# Designing a minibinder against a bacterial phosphoribosylglycinamide formyltransferase

A glutamate projected from a helix of the target, a bacterial phosphoribosylglycinamide formyltransferase, into a cluster of tyrosine, arginine and lysine side chains on a 78-residue minibinder.

Target sequence, possibly a single domain of the protein: MSHPIMFTDDDLGLGELRELVAALPGTSEVVAWGRPTFRVGLATKKIFALYGGGAKGEGAGPKHRAYPHSLLVKPDEIERRALLADKRFYLPAYYGPSGWVGLDLTAAPVDWTEVAELLEDSYRLIAPKTLIAELDKRKG

Starting binder: FSDGTLFILSIMTDEERRILLELLAAALREYDILAEQLATGSASDPETLARYPRYRQAKREARQLAAMVQRRWKRENQ

This is the structural model for those sequences.
Amino acid sequence: MSHPIMFTDDDLGLGELRELVAALPGTSEVVAWGRPTFRVGLATKKIFALYGGGAKGEGAGPKHRAYPHSLLVKPDEIERRALLADKRFYLPAYYGPSGWVGLDLTAAPVDWTEVAELLEDSYRLIAPKTLIAELDKRKG
Amino acid sequence: FSDGTLFILSIMTDEERRILLELLAAALREYDILAEQLATGSASDPETLARYPRYRQAKREARQLAAMVQRRWKRENQ
């Protein structure tokens, strides 16, 4: 184990996220960097969501601000600016330059319909087309 | 009995199909308009950000209608 575990199974929103992720075809959970990562694809196992993150500090302050109870996802590009204007969202370190956003689950009561949509949007950007087709069959 | 009942309930009339396709087309037009406004608007413009909830609703509705059309098309062709 190259990183200490940074979460517990009863962390805020993690159980709900696991249920939402389990409803998406071809997903798995892999601990990386001490955090749950949610992945899609049997061979590629590409990350489409993470639980827990941080933002880079600015100036001489701390290098990172921690958001241990947050969801990282990749939104549609045109939505990114609007999401980041909402104070529940933050620009994550490492993933921010690639278009990802973090949702701080402690900032307000969680809207689980919104979270499910953000997860599906990220999944659709990253998953192979065969799994997206499987998802579309299930939405009947 | 339940399989036959479900099959009958799932068969679209020509009028129901036409209405569903019209609803999908209208939802896609609204989604496209709101997406363009979001894509071209300034992040500092309060009106651009105020349209985001409508954009999400339009996206949700278009996705839901498209899934309904796709599901019913598959039933009719199986």

The structures and the changes in binding described here were all computed, not measured. Each variant was made from the best design so far and compared with it, and its mutations were kept only if it ranked better.

## The acidic patch around target Glu79

The first variant, p.Lys59Phe in binder helix 3, ranked far worse than the starting design. Lys59 had formed salt bridges with target Asp76, Glu79 and Asp121, whereas the variant could not be placed on the target with confidence. An uncharged ring was probably a poor substitute for a flexible cation among carboxylates.

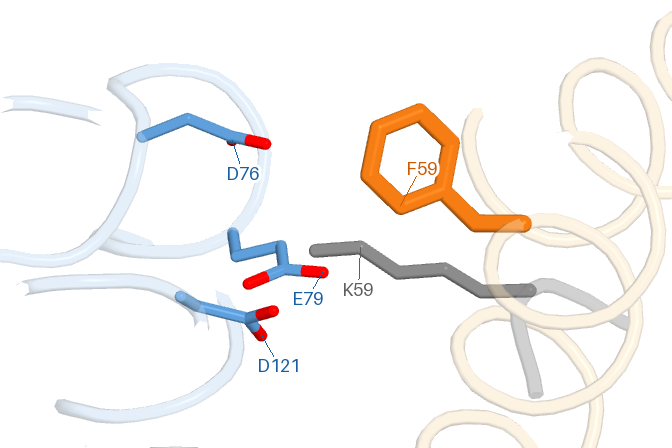
Binder mutation p.Lys59Phe, with the old side chain in gray, the new one in orange, and target Asp76, Glu79 and Asp121 in blue. In every panel, a dashed line is a polar contact in that particular model; the text counts only contacts that most of the models share.

About one helical turn away, p.Arg56Trp was expected to give a much weaker binder. Arg56 had paired with target Glu79, Glu117 and Asp121, spanning acids from separate helical stretches. With tryptophan there, no reliable binding arrangement emerged, plausibly because a rigid, neutral indole matched neither the charge nor the shape of arginine.

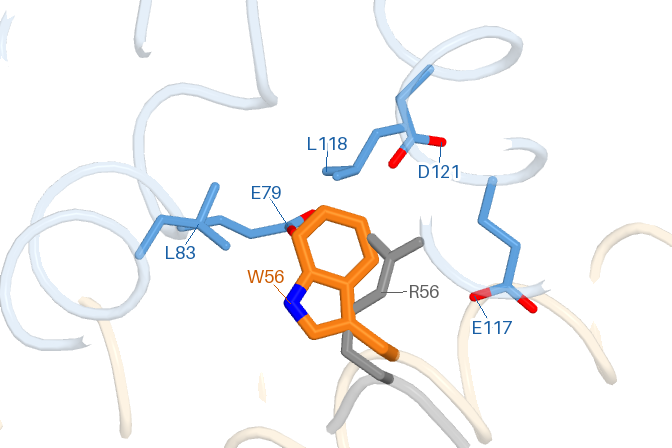
Binder mutation p.Arg56Trp, overlaid on the earlier pose, with target Glu79, Leu83, Glu117, Leu118 and Asp121.

## The surface from target Ile78 to Asp86

The combination p.Gly4His + p.Thr48Ile + p.Leu49Ile ranked far better and became the best design so far. In binder helix 1, His4 rested against target Asp136, where glycine had made no lasting contact. In helix 3, Ile48 covered target Ala82 and Ala85, which threonine had not steadily reached, and position 49 moved from those alanines to Ala85 and Asp86.

The whole binder also shifted. Its Tyr31 settled against target Asp76 and Ile78, and its Ala35 against Ile78. Meanwhile, binder Leu38 left Glu79, and binder Ala39 lost its contact with Ile78 and its backbone hydrogen bond to target Arg81. Isoleucine suits a surface of alanine methyl groups, but the gain could not be assigned to any one mutation.

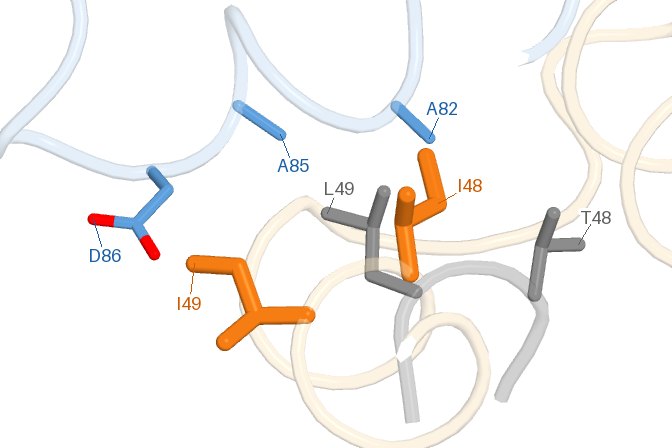
Binder mutations p.Thr48Ile + p.Leu49Ile beside target Ala82, Ala85 and Asp86.

Built on that design, p.Tyr31Arg + p.Ala39Leu + p.Ile49Ala ranked worse. In binder helix 2, Tyr31 had hydrogen-bonded to target Asp76 and leaned on Ile78, while arginine found no steady partner. Binder Leu39 reached Ile78, but Ala49 only grazed target Ala85 and no longer met Asp86. Contacts elsewhere were traded too: binder Lys59 regained its salt bridge to Asp76, for instance, while His4 left Asp136. The lost packing may have outweighed the gains.

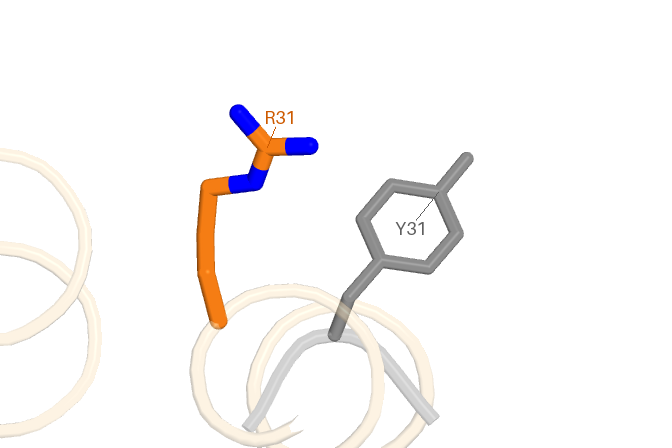
Binder mutation p.Tyr31Arg, with the old binder overlaid on the new pose and no target residue near enough to draw.

## Along binder helix 3

With p.Lys59Phe + p.Arg60Glu + p.Arg71His, the design was expected to be a far weaker binder. Lys59 had paired with target Glu79 and Asp121, Arg60 had paired with Glu117, and Arg71 had lain against Gly140. The variant had no convincing placement. Glutamate at position 60 might have repelled Glu117, but p.Lys59Phe had already been damaging alone and could have accounted for the result.

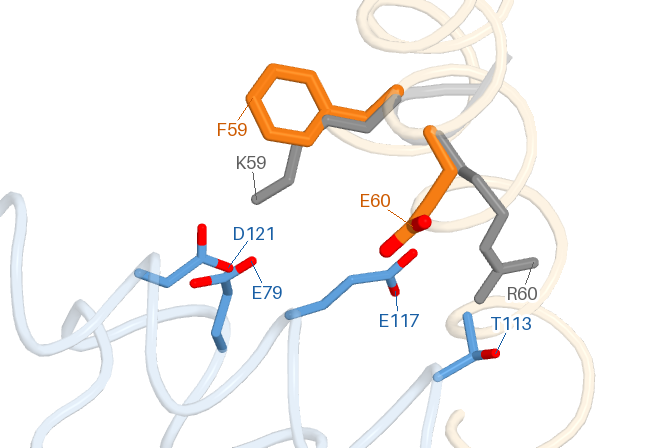
Binder mutations p.Lys59Phe + p.Arg60Glu, overlaid on the earlier pose, with target Glu79, Thr113, Glu117 and Asp121.

The single mutation p.Gln57Glu ranked far better and was carried forward. Neither glutamine nor glutamate at this position touched the target consistently. Elsewhere, binder Tyr52 gained a hydrogen bond to target Glu79, binder Gln70 came against target Lys139, and binder Lys74 hydrogen-bonded to the backbone of that same residue. The effect was presumably indirect, since contacts at position 57 did not explain it.

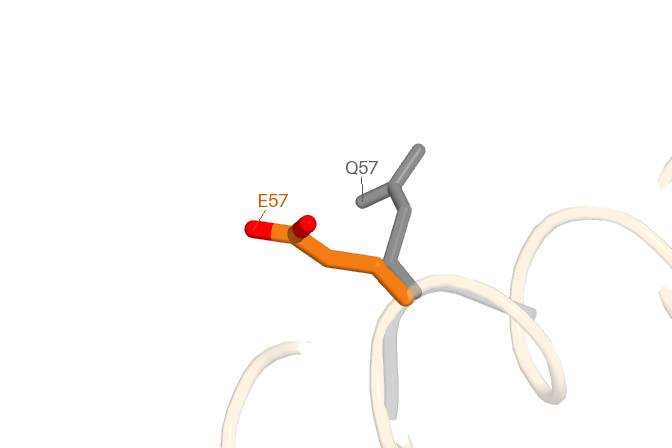
Binder mutation p.Gln57Glu, with no target residue close enough to be shown.

Next, p.Ile49Asn was expected to make a stronger binder, and it too was kept. Isoleucine had simply rested against target Ala85 and Asp86, where a helix gave way to a loop. Asparagine stayed against Asp86 and hydrogen-bonded to the backbone of both residues. Helix ends often leave backbone groups without partners, which may be why a small amide suited this spot.

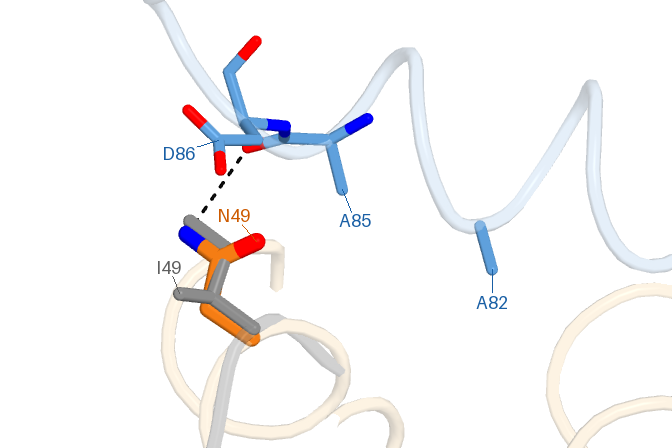
Binder mutation p.Ile49Asn beside target Ala82, Ala85 and Asp86.

The variant p.Tyr55His + p.Arg56Trp + p.Gln70Asn ranked far worse. Tyr55 had lain against target Glu79 and hydrogen-bonded to it, Arg56 had spanned the acidic patch, and Gln70 had bonded to the backbone of target Asp136 and Lys139. No trustworthy complex was predicted afterward. Because p.Arg56Trp had done similar harm alone, the variant said little about the other two mutations.

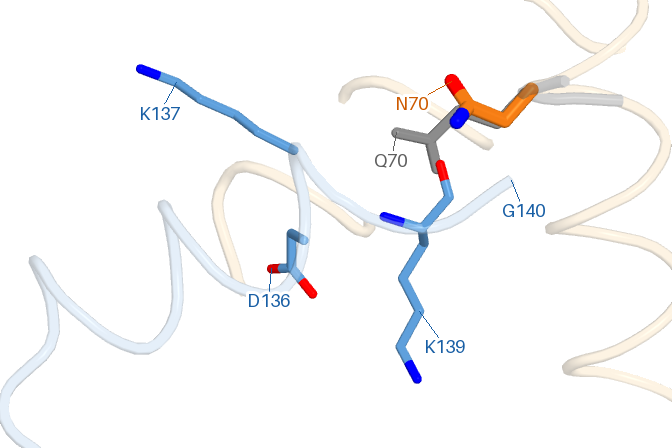
Binder mutation p.Gln70Asn, overlaid on the earlier pose, with target Asp136, Lys137, Lys139 and Gly140.

Near the start of the helix, p.Asn49Tyr was expected to produce a much weaker binder. It removed the amide that had bonded to the backbone of target Ala85 and Asp86, and the binder's position became uncertain. Leucine, isoleucine and alanine had all allowed a defined complex without that amide, so the bulk of the ring was probably an additional problem.

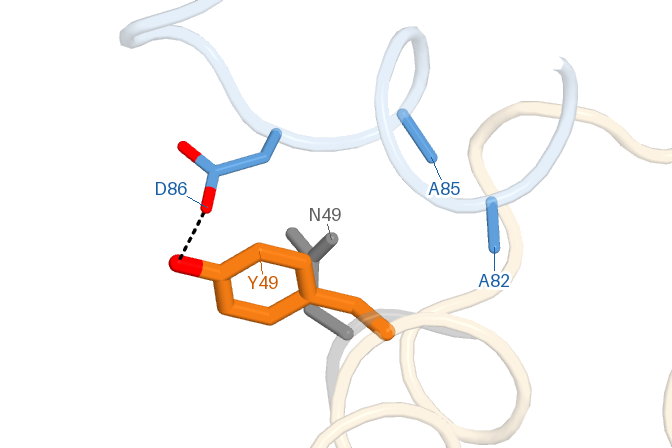
Binder mutation p.Asn49Tyr with target Ala82, Ala85 and Asp86.

Spread along the helix, p.Asp45Met + p.Arg60Tyr + p.Arg71Tyr ranked far worse. Each new side chain kept its predecessor's neighbors on the target: Met45 met Ala85, Tyr60 met Thr113 and Glu117, and Tyr71 met Gly140. However, the salt bridge from position 60 to Glu117 disappeared, binder Leu38 left target Ile78, and binder Tyr55 lost its hydrogen bond to Glu79. Packing apparently could not replace the polar interactions, although no mutation was isolated.

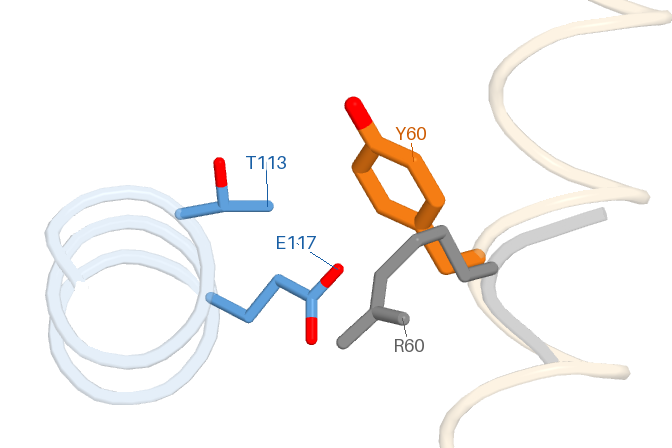
Binder mutation p.Arg60Tyr beside target Thr113 and Glu117.

## Target Asp76 and the neighboring acids

In binder helix 2, p.Tyr31Met ranked far worse. Tyr31 had offered a hydrogen bond to target Asp76 while lying against both Asp76 and Ile78, and the methionine variant found no dependable placement. Methionine is hydrophobic but has neither a flat ring nor a hydroxyl. Together with arginine's earlier lack of contact here, this suggested that the site favored tyrosine's combination of the two.

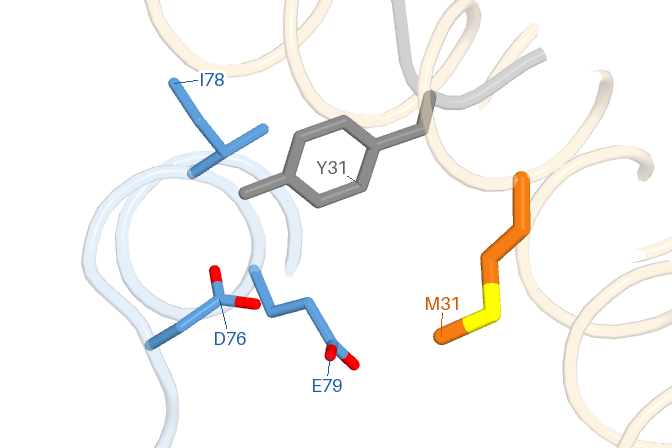
Binder mutation p.Tyr31Met, overlaid on the earlier pose, with target Asp76, Ile78 and Glu79.

Back in helix 3, the variant p.Arg56His was expected to be a far weaker binder. Arginine had formed salt bridges with target Glu79, Glu117 and Asp121, and with histidine the complex could not be modelled confidently. Histidine is shorter and mostly uncharged at neutral pH, so it probably could not span those acids.

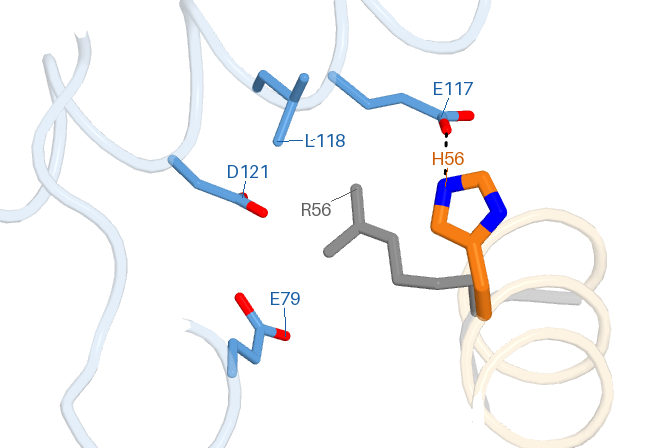
Binder mutation p.Arg56His with target Glu79, Glu117, Leu118 and Asp121.

At the same position, p.Arg56Ser ranked worse. Serine lost the salt bridges and made no steady contact of its own, yet the binder still had a defined place on the target, and the penalty was smaller than with tryptophan or histidine. One reading was that losing the charge was costly in each case, and that fitting a ring into the site cost more than leaving a gap.

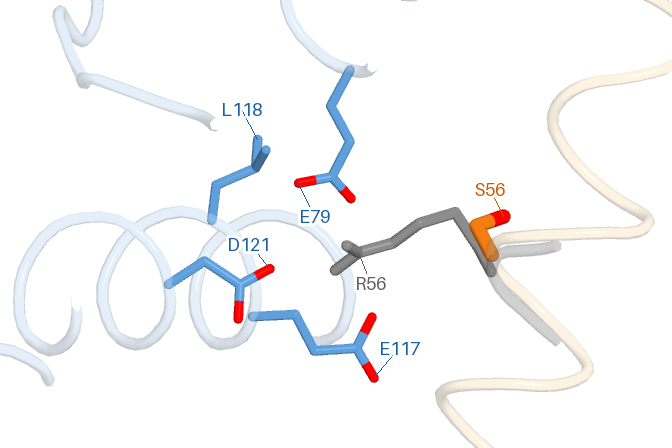
Binder mutation p.Arg56Ser with target Glu79, Glu117, Leu118 and Asp121.

Together, p.Tyr55Lys + p.Arg56Ile + p.Lys59Tyr were expected to yield a much weaker binder. The original residues had all converged on target Glu79, with Arg56 and Lys59 also reaching Asp121. No clear binding mode remained. The new lysine at position 55 did not rescue the variant, which suggested that the placement of positive charge mattered.

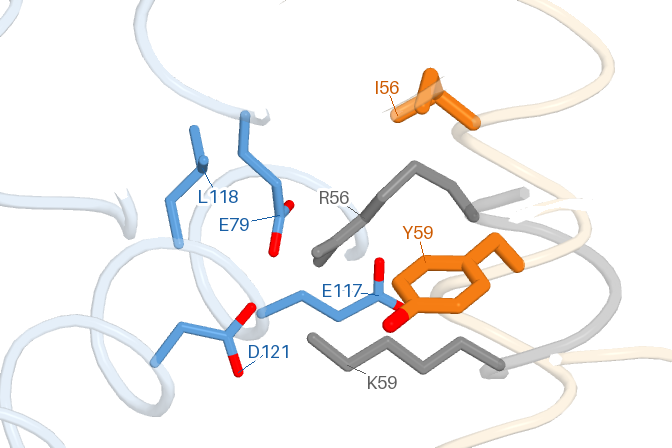
Binder mutations p.Arg56Ile + p.Lys59Tyr, overlaid on the earlier pose, with target Glu79, Glu117, Leu118 and Asp121.

## The target's C-terminal end and the Ile78 patch

Toward the end of binder helix 3, p.Gln70Ser ranked worse. Glutamine had hydrogen-bonded to the backbone of target Asp136 and Lys139, while serine, probably too short to reach, made no lasting contact. Binder Lys74 also lost its bond to the Lys139 backbone, so Gln70 may have helped hold the target's tail in place.

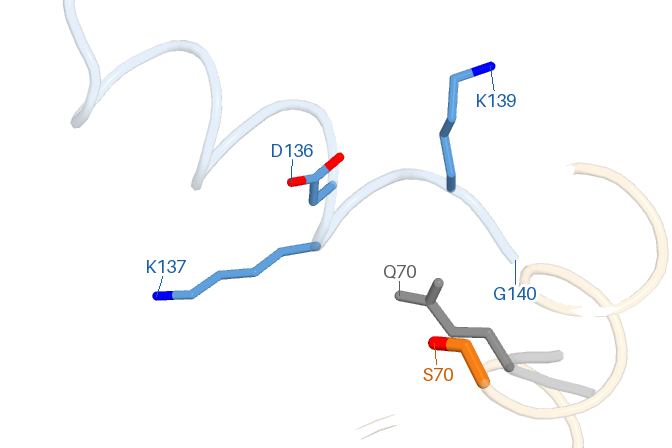
Binder mutation p.Gln70Ser beside target Asp136, Lys137, Lys139 and Gly140.

The variant p.Leu34Phe + p.Leu38Glu + p.Lys74Gln ranked far worse. In binder helix 2, Leu34 had only brushed target Ile78, whereas Leu38 had nestled among Ile78, Arg81 and Ala82, with a backbone hydrogen bond to Arg81. Binder Lys74 had bonded to the backbone of target Lys137 and Lys139. The variant could not be positioned reliably. Putting a carboxylate into the largely nonpolar seat of Leu38 was a plausible cause, but it was not tested alone.

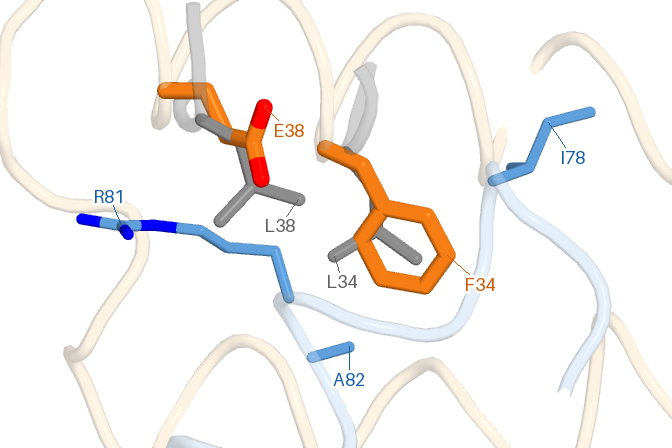
Binder mutations p.Leu34Phe + p.Leu38Glu with target Ile78, Arg81 and Ala82.

## The whole interface

The best design overall carried p.Gly4His + p.Thr48Ile + p.Leu49Asn + p.Gln57Glu relative to the start. It ranked far better than the starting design, and its interface was predicted with confidence.

Final binder: FSDHTLFILSIMTDEERRILLELLAAALREYDILAEQLATGSASDPEINARYPRYREAKREARQLAAMVQRRWKRENQ

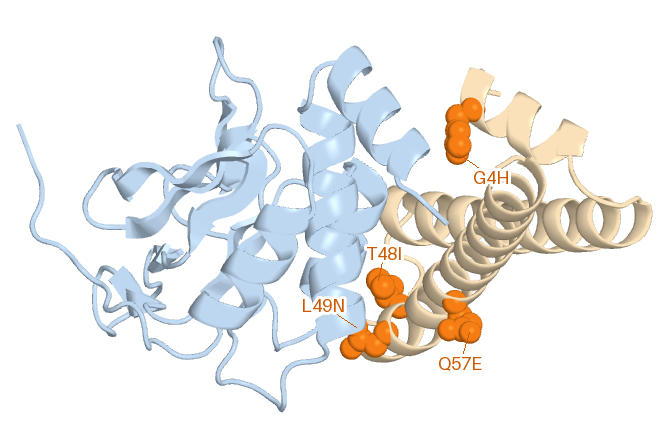
The final complex, with the target in pale blue, the binder in pale orange, and the side chains that differ from the start as orange spheres.

The predictions favored long, positively charged side chains at binder positions 56 and 59, facing the patch formed by target Glu79, Glu117 and Asp121. Binder Arg60 and Arg63 extended this network, and Tyr52 and Tyr55 hydrogen-bonded to Glu79, though none of these was tested alone.

Beside the acids, the favored design placed Tyr31 against target Asp76 and Ile78, with nonpolar Leu38 and Ile48 covering the stretch from Ile78 to Ala85. At the edges, the predictions preferred amides able to reach the target's backbone: asparagine at binder position 49 and glutamine at 70, accompanied by Lys74. They also favored glutamate at 57, for reasons the contacts left unclear.

The changes to avoid, on these predictions, were removing the charge or adding a ring at binder positions 56 and 59, placing a bulky aromatic at 49, giving up the tyrosine at 31, and shortening the side chain at 70.